The surface covered by this nanobody spans two helical stretches, part of a strand and neighbouring loops of a nuclear transport factor 2 family protein from Actinomycetota. All structures and binding outcomes described here are computed predictions, and none has been measured in an experiment.

Target sequence: MRSDDLKALREQVVRTHMQSENTQQFDETIGTFSHPYYELVATGEVFDGEQAVRDYYRASRAATPDQRNELIAMHSTDDAVIVEFWLRGTPAGSARGFECRMIAIFEFDGERIVSERVYWDRQTIRRQLLGT

Starting nanobody: QVQLQESGGGLVQAGGSLRLSCAVSGISFRIRYNYWYRQAPGKQRELVAIIEDDGDTDYADSAKGRFTISRDNTKNTVYLQMDNLKPEDTAVYYCNAVKGVASYWGQGTQVTVSS

A model of the two together, with the target as the first chain:
């Protein structure tokens, strides 16, 4: 497969991954990984393996049922797809929601994601939820 | 099994003080975040104060300067010191502990501030 073709394929895999999160089709989301591995860089939390990542998705939507990503930009390197996106949500029962710009790095082996790392400004979410 | 138990609520006159406690059991101090929320009659629950595992704290504007969140790791207990209380502080106060996206709640303690 040509390098440009592989990058295009990987970008489509990432779009599928992100879209499936919005529709809560987590079997599809998990299927984009070869081995699910998810890191929340702002907190240092790691979810390693299918069950851990699936539990993370389930707990995340219990905490913020209306959570939604909106893609802003996508950049490909030889081994990774990097996305900038909005994450929006309202914690269950909360008077206030949040909207935060984020970066995710999807590392690939062939056509499958081998790790996802997410970066965000945690202080921005805190201020929004506190109303400051 | 993680359990949170709030105490320290009650009736107090405006200008008074209360100290809420939240005893956390069934988990080590690997909890990342502890929160106090409150829910006033007819309103949705709002975040009032945050303490992180590194001791960093933050407050809603309505609480800043009057409320202090703290944690005693030896007792596995989170506190909310509430000073200069106002009638608008009347609410059920809930303790919340978070690790990752796992979220644990207490049953709440009533705070009533009379004018």

Residues are numbered sequentially along each chain, without an antibody numbering scheme. At the start, the binder's CDR1 loop meets target T43 and R122, CDR2 lies along the target helix bearing R122, R126 and L130, and CDR3 reaches target E45 and the helix bearing Y56, A59 and S60. Each mutant is made from the best design so far, called the reference, and compared with it.

Following Y59M and V101G, predicted binding to the target is greatly enhanced. In CDR3, V101 rests against target Y56, A59 and S60, whereas glycine only grazes that helix. Binder position 59, in CDR2, skims target L130 and T132 as either tyrosine or methionine. Glycine may let CDR3 settle with less crowding or strain, although this pair cannot show which mutation matters. Both are carried forward in the new reference.

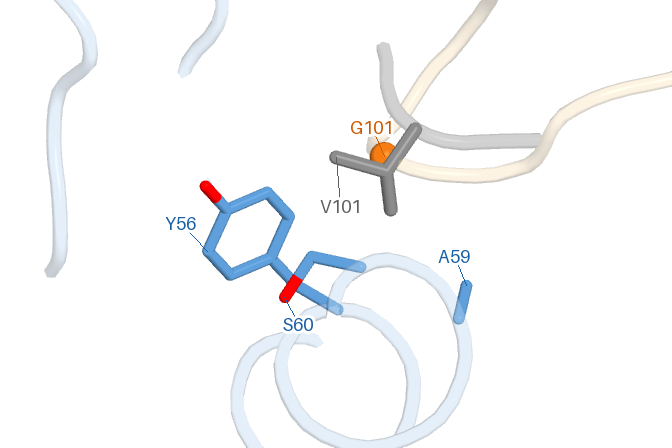
V101G beside target Y56, A59 and S60, with the old side chain in gray, the new residue in orange and target residues in blue. Each close-up shows one of several predicted models, with close polar atoms joined by dashes; a bond that most other predictions lack is treated as absent in the text.

With D58S, G101T and A102M installed, the nanobody is expected to be a far inferior binder. It has no reliable placement on the target, so only the old contacts can guide us. Serine gives up the salt bridge from binder D58 to target R126, while threonine and methionine enlarge two small CDR3 residues near target A59. Either effect could contribute, and the reference stands.

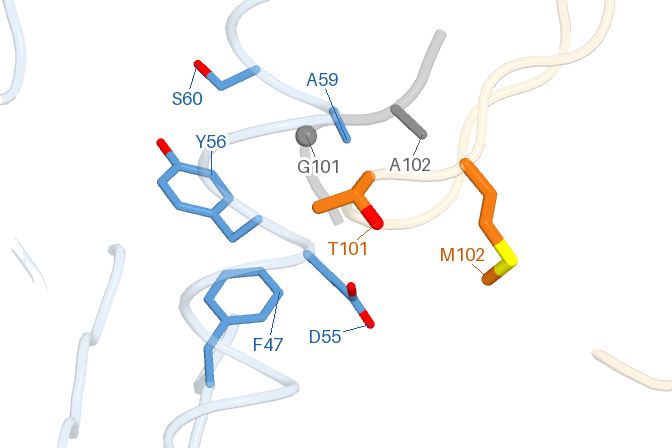
G101T and A102M with target F47, D55, Y56, A59 and S60.

The Y33S, D56W, G101R form is predicted to grip the target far less tightly, and its position is uncertain. In the reference, binder Y33 touches target T43 and hydrogen-bonds to target R122, while binder D56 pairs with target R126. The mutant replaces both side chains and puts a long, charged one at 101, so there are several plausible causes. None of these mutations is kept.

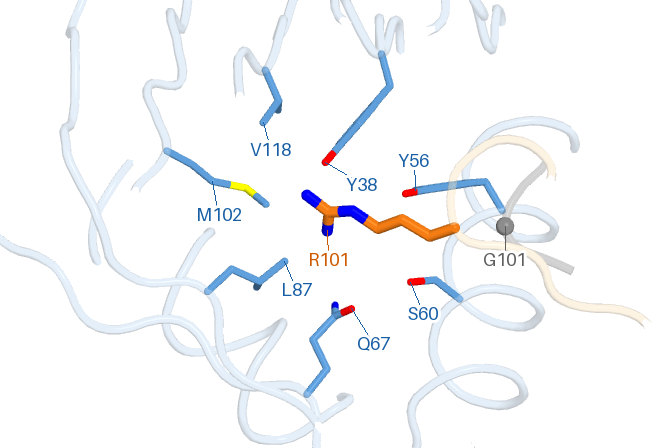
G101R among target residues including Y38, Y56, S60 and Q67.

The mutant carrying R32L, Y33F and D58M is computed to bind more tightly than the reference. In CDR1, L32 loses arginine's hydrogen bond to the target T43 backbone and finds no steady partner. F33 still lies against target T43 but lacks the hydroxyl for bonding to R122, and binder I31 gains contact with target E45. In CDR2, M58 trades a salt bridge for broader packing, reaching target Q123 and R127 as well as R126 and L130. Methionine suits the hydrocarbon portions of these side chains, which may offset the lost polar bonds, though its share is not isolated. All three mutations enter the reference.

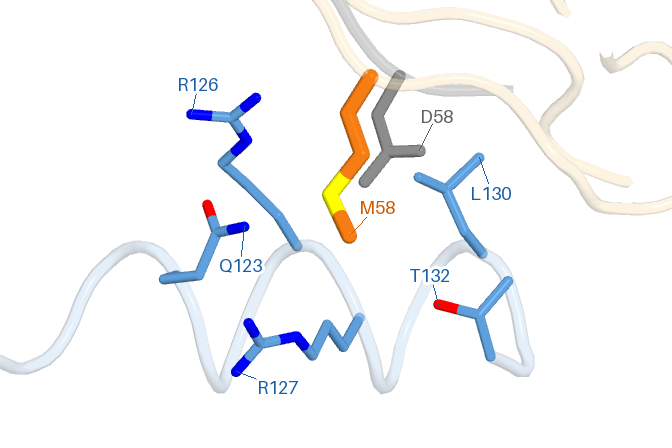
D58M with target Q123, R126, R127, L130 and T132.

For K99N, the prediction is a probable impairment. At this CDR3 position, lysine and asparagine both only brush target E45, but the mutant loses the contact between binder I31 and that glutamate. Lysine's positive charge may attract E45 even without a salt bridge, or its side chain may help arrange the loops. The reference keeps K99.

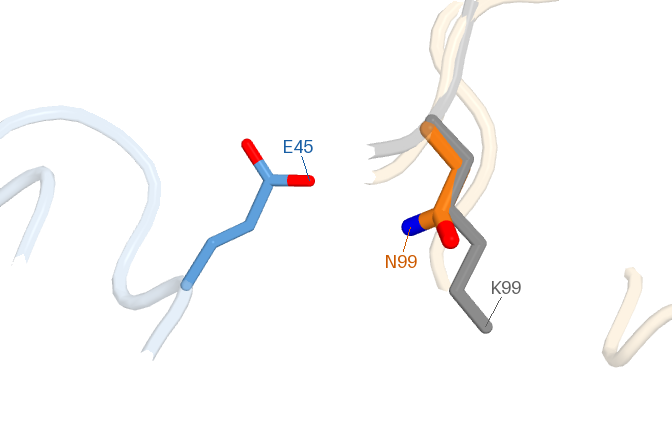
K99N next to target E45.

The combined change E52D, D56A and T57G seems to hurt modelled binding badly, and no dependable complex emerges. In the reference, binder E52 forms salt bridges with target R122 and R126, binder D56 also pairs with R126, and T57 makes only glancing contact with it. Shortening one acid and removing the other probably undermines this network, and glycine may loosen CDR2. The reference is unchanged.

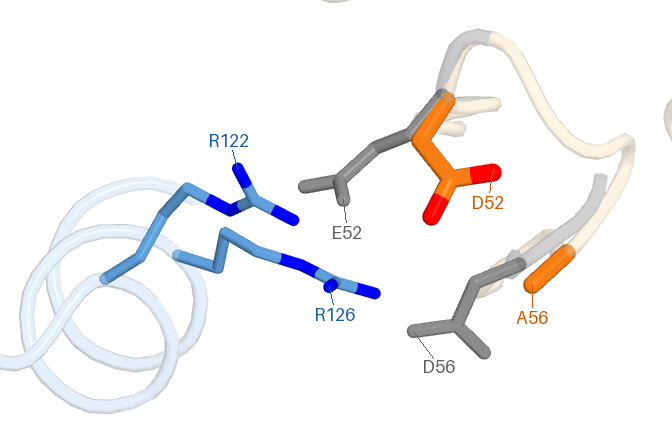
E52D and D56A, laid onto the earlier design's pose, with target R122 and R126.

Following G100D and G101L, predicted binding is sharply reduced, and the nanobody cannot be placed with confidence. Binder G100 normally hydrogen-bonds through its backbone to target E45, and G101 sits lightly against the helix bearing target Y56. An acid beside a glutamate and added bulk beside the helix could each interfere. Both glycines stay.

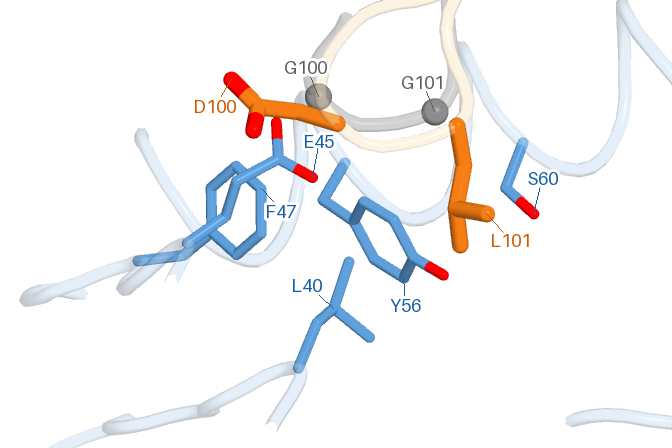
G100D and G101L, laid onto the earlier design's pose, with target L40, E45, F47, Y56 and S60.

With D56Q and M58V installed, the prediction is a much poorer binder, with no settled position on the target. Glutamine lacks the charge that pairs binder D56 with target R126. Valine, short and branched, is unlikely to match the reach of M58 across target Q123, R126, R127 and L130. The two costs cannot be separated here, and neither mutation is retained.

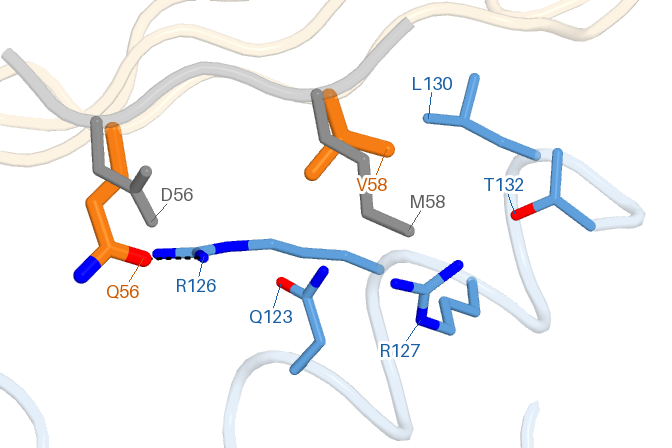
M58V and D56Q with target Q123, R126, R127, L130 and T132.

The M59I form is expected to grip the target about as tightly as the reference. Both side chains make only marginal contact with target L130 and T132, so exchanging one nonpolar residue for another apparently matters little here. M59 remains.

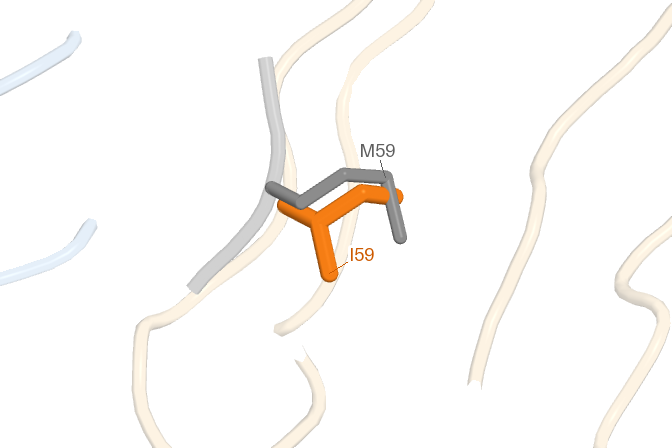
M59I, with no target residue close enough to be drawn.

The E52Y mutant is computed to bind far more loosely than the reference and yields no trustworthy complex. This single mutation isolates binder E52, whose carboxylate bridges target R122 and R126. Tyrosine can stack against arginine, but it is neutral and much larger, so lost charge, poor fit or both probably explain the result. E52 is kept.

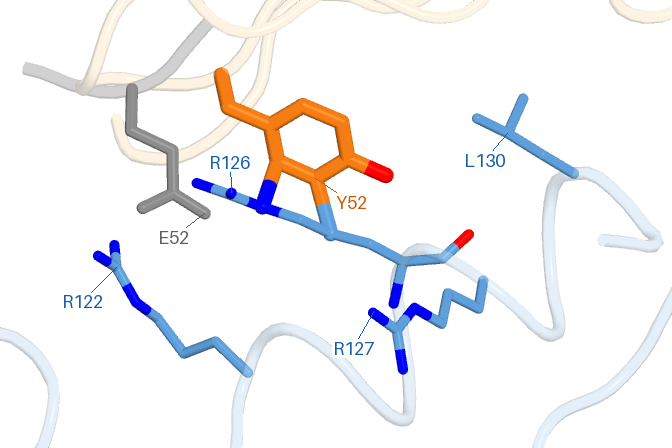
E52Y with target R122, R126, R127 and L130.

For I31L, I50L and G101E together, the prediction is a severe impairment, with the binding geometry unresolved. Binder I31 lies against target E45, and binder I50 against target R126 and L130. Leucine preserves their nonpolar character but moves the branch point, which can spoil a close fit, while glutamate adds both size and charge at 101. The cause cannot be assigned, and the reference stands.

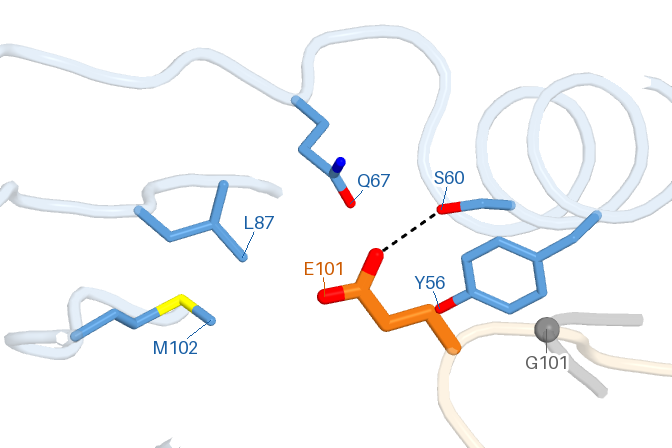
G101E with target Y56, S60, Q67, L87 and M102.

The G101V change seems to hurt greatly in the prediction. Restoring the starting residue on its own shows that this reference favors glycine, and suggests that V101G contributed to the earlier gain. Valine fits against target Y56, A59 and S60 in the starting design, yet here the nanobody has no reliable placement. Contacts alone do not explain this; glycine's backbone freedom may matter as much as its size. G101 stays.

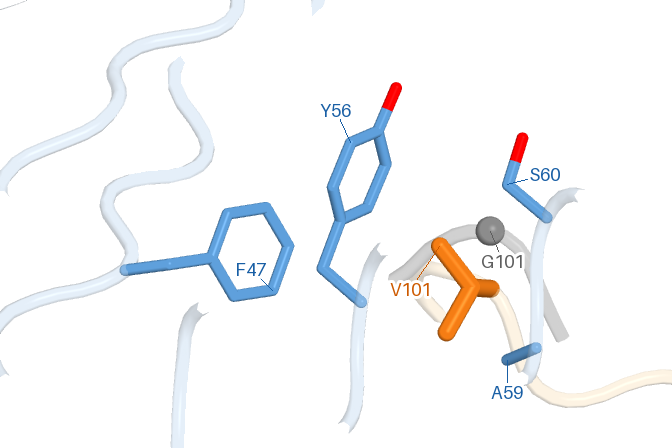
G101V with target F47, Y56, A59 and S60.

Following G100D alone, modelled binding is greatly reduced. Binder D100 keeps the backbone hydrogen bond to target E45 and even adds packing against target F47, but its carboxylate lies close to that of E45. Repulsion between the acids, perhaps together with lost flexibility, appears to outweigh the added contact. The reference retains G100.

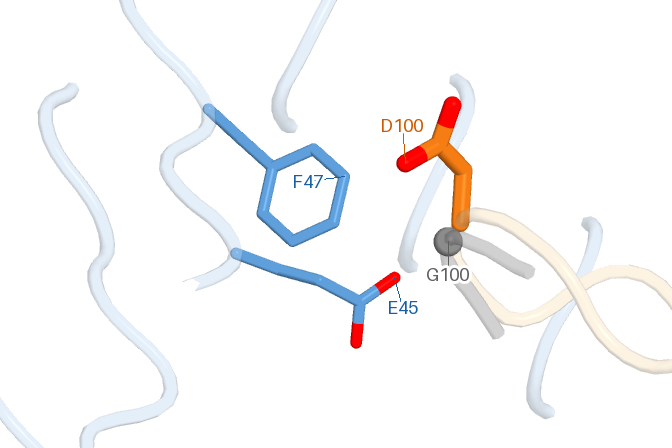
G100D with target E45 and F47.

With E52M, K99Y and S103Q installed, the nanobody is predicted to be a far weaker binder, and its new contacts cannot be read reliably. Methionine cannot replace the salt bridges from E52 to target R122 and R126. Tyrosine removes a positive charge near target E45, and glutamine lengthens a residue that skims target A63. The result agrees with the single mutants at 52 and 99, without showing which loss dominates. Nothing is carried forward.

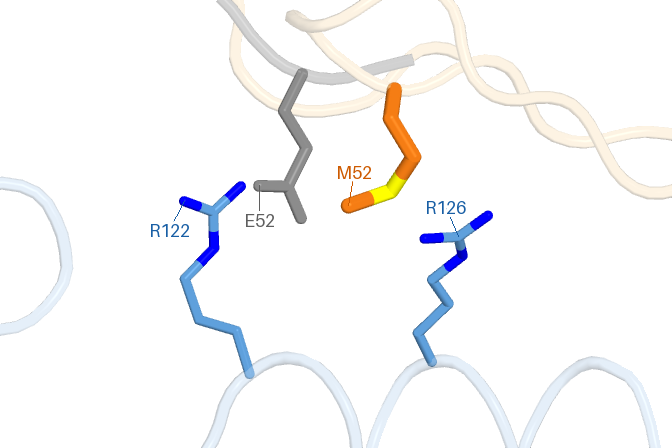
E52M with target R122 and R126.

The F33Y, D56G, G101R form is expected to hold the target much less tightly, and no convincing complex is found. Tyrosine restores the hydroxyl that bonds to target R122 in the starting design, but binder position 56 loses its salt bridge to target R126 and position 101 loses its glycine. Those losses are the likelier causes, though untested separately in this mutant. The reference is unchanged.

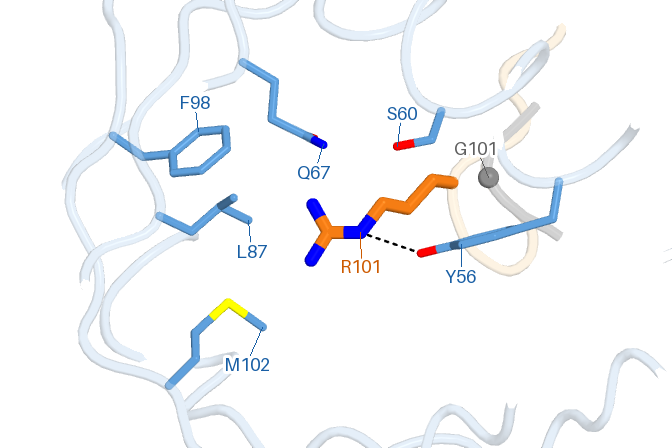
G101R among target residues including Y56, S60, Q67 and F98.

The L32P mutant is computed to bind more tightly than the reference. Where leucine has no stable contact, proline nestles against target T43 and E45, and its backbone hydrogen-bonds to target R122. Other binder residues respond: R30 bonds to the target T43 backbone, E52 adds packing against target R122, and D53 forms a salt bridge with that same arginine. Binder I31 loses contact with target E45, and framework R45 loses its backbone hydrogen bond to target A95. Proline's ring restricts the backbone and plausibly holds CDR1 in a shape that suits this surface. The mutant becomes the reference.

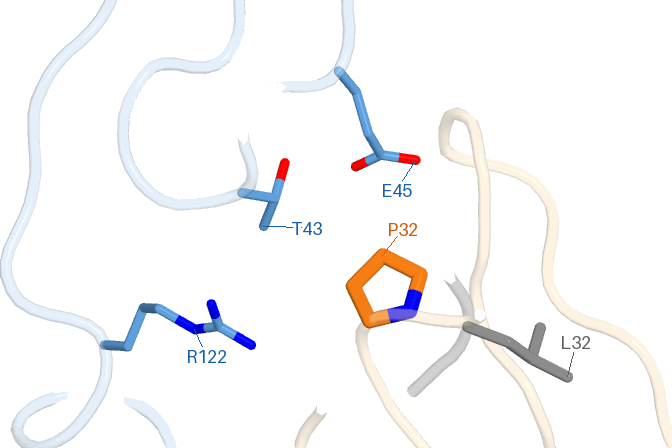
L32P with target T43, E45 and R122.

The best design overall carries R32P, Y33F, D58M, Y59M and V101G. Its interface is modelled with confidence, and it is predicted to bind far better than the starting nanobody.

Final sequence: QVQLQESGGGLVQAGGSLRLSCAVSGISFRIPFNYWYRQAPGKQRELVAIIEDDGDTMMADSAKGRFTISRDNTKNTVYLQMDNLKPEDTAVYYCNAVKGGASYWGQGTQVTVSS

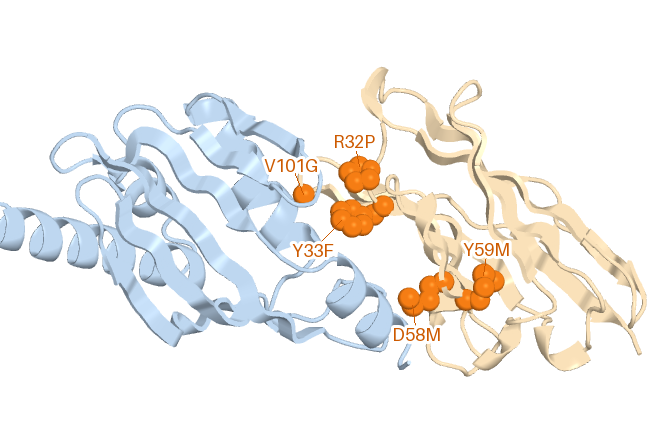
The whole final complex, with the target in pale blue, the binder in pale orange and the side chains that differ from the start as orange spheres.

Against this target, the predictions favor an acidic CDR2 around target R122 and R126. Binder E52 has the most direct support, D56 is tested only in combinations, and D53 and D54 add salt bridges in the final model. Beside these acids, nonpolar binder residues L47, I50 and the long M58 cover the helix around target L130, while framework Y37, Q44, R45 and W105 meet the target loop from G93 to A95.

In CDR1, the predictions favor proline over leucine at 32, beside an aromatic residue at 33 resting on target T43. In CDR3, they favor lysine at 99 and glycines at 100 and 101. Binder position 59 accepts methionine or isoleucine. The changes to avoid are stripping the acids from 52 and 56, placing an acid at 100 beside target E45, and adding a bulky side chain at 101.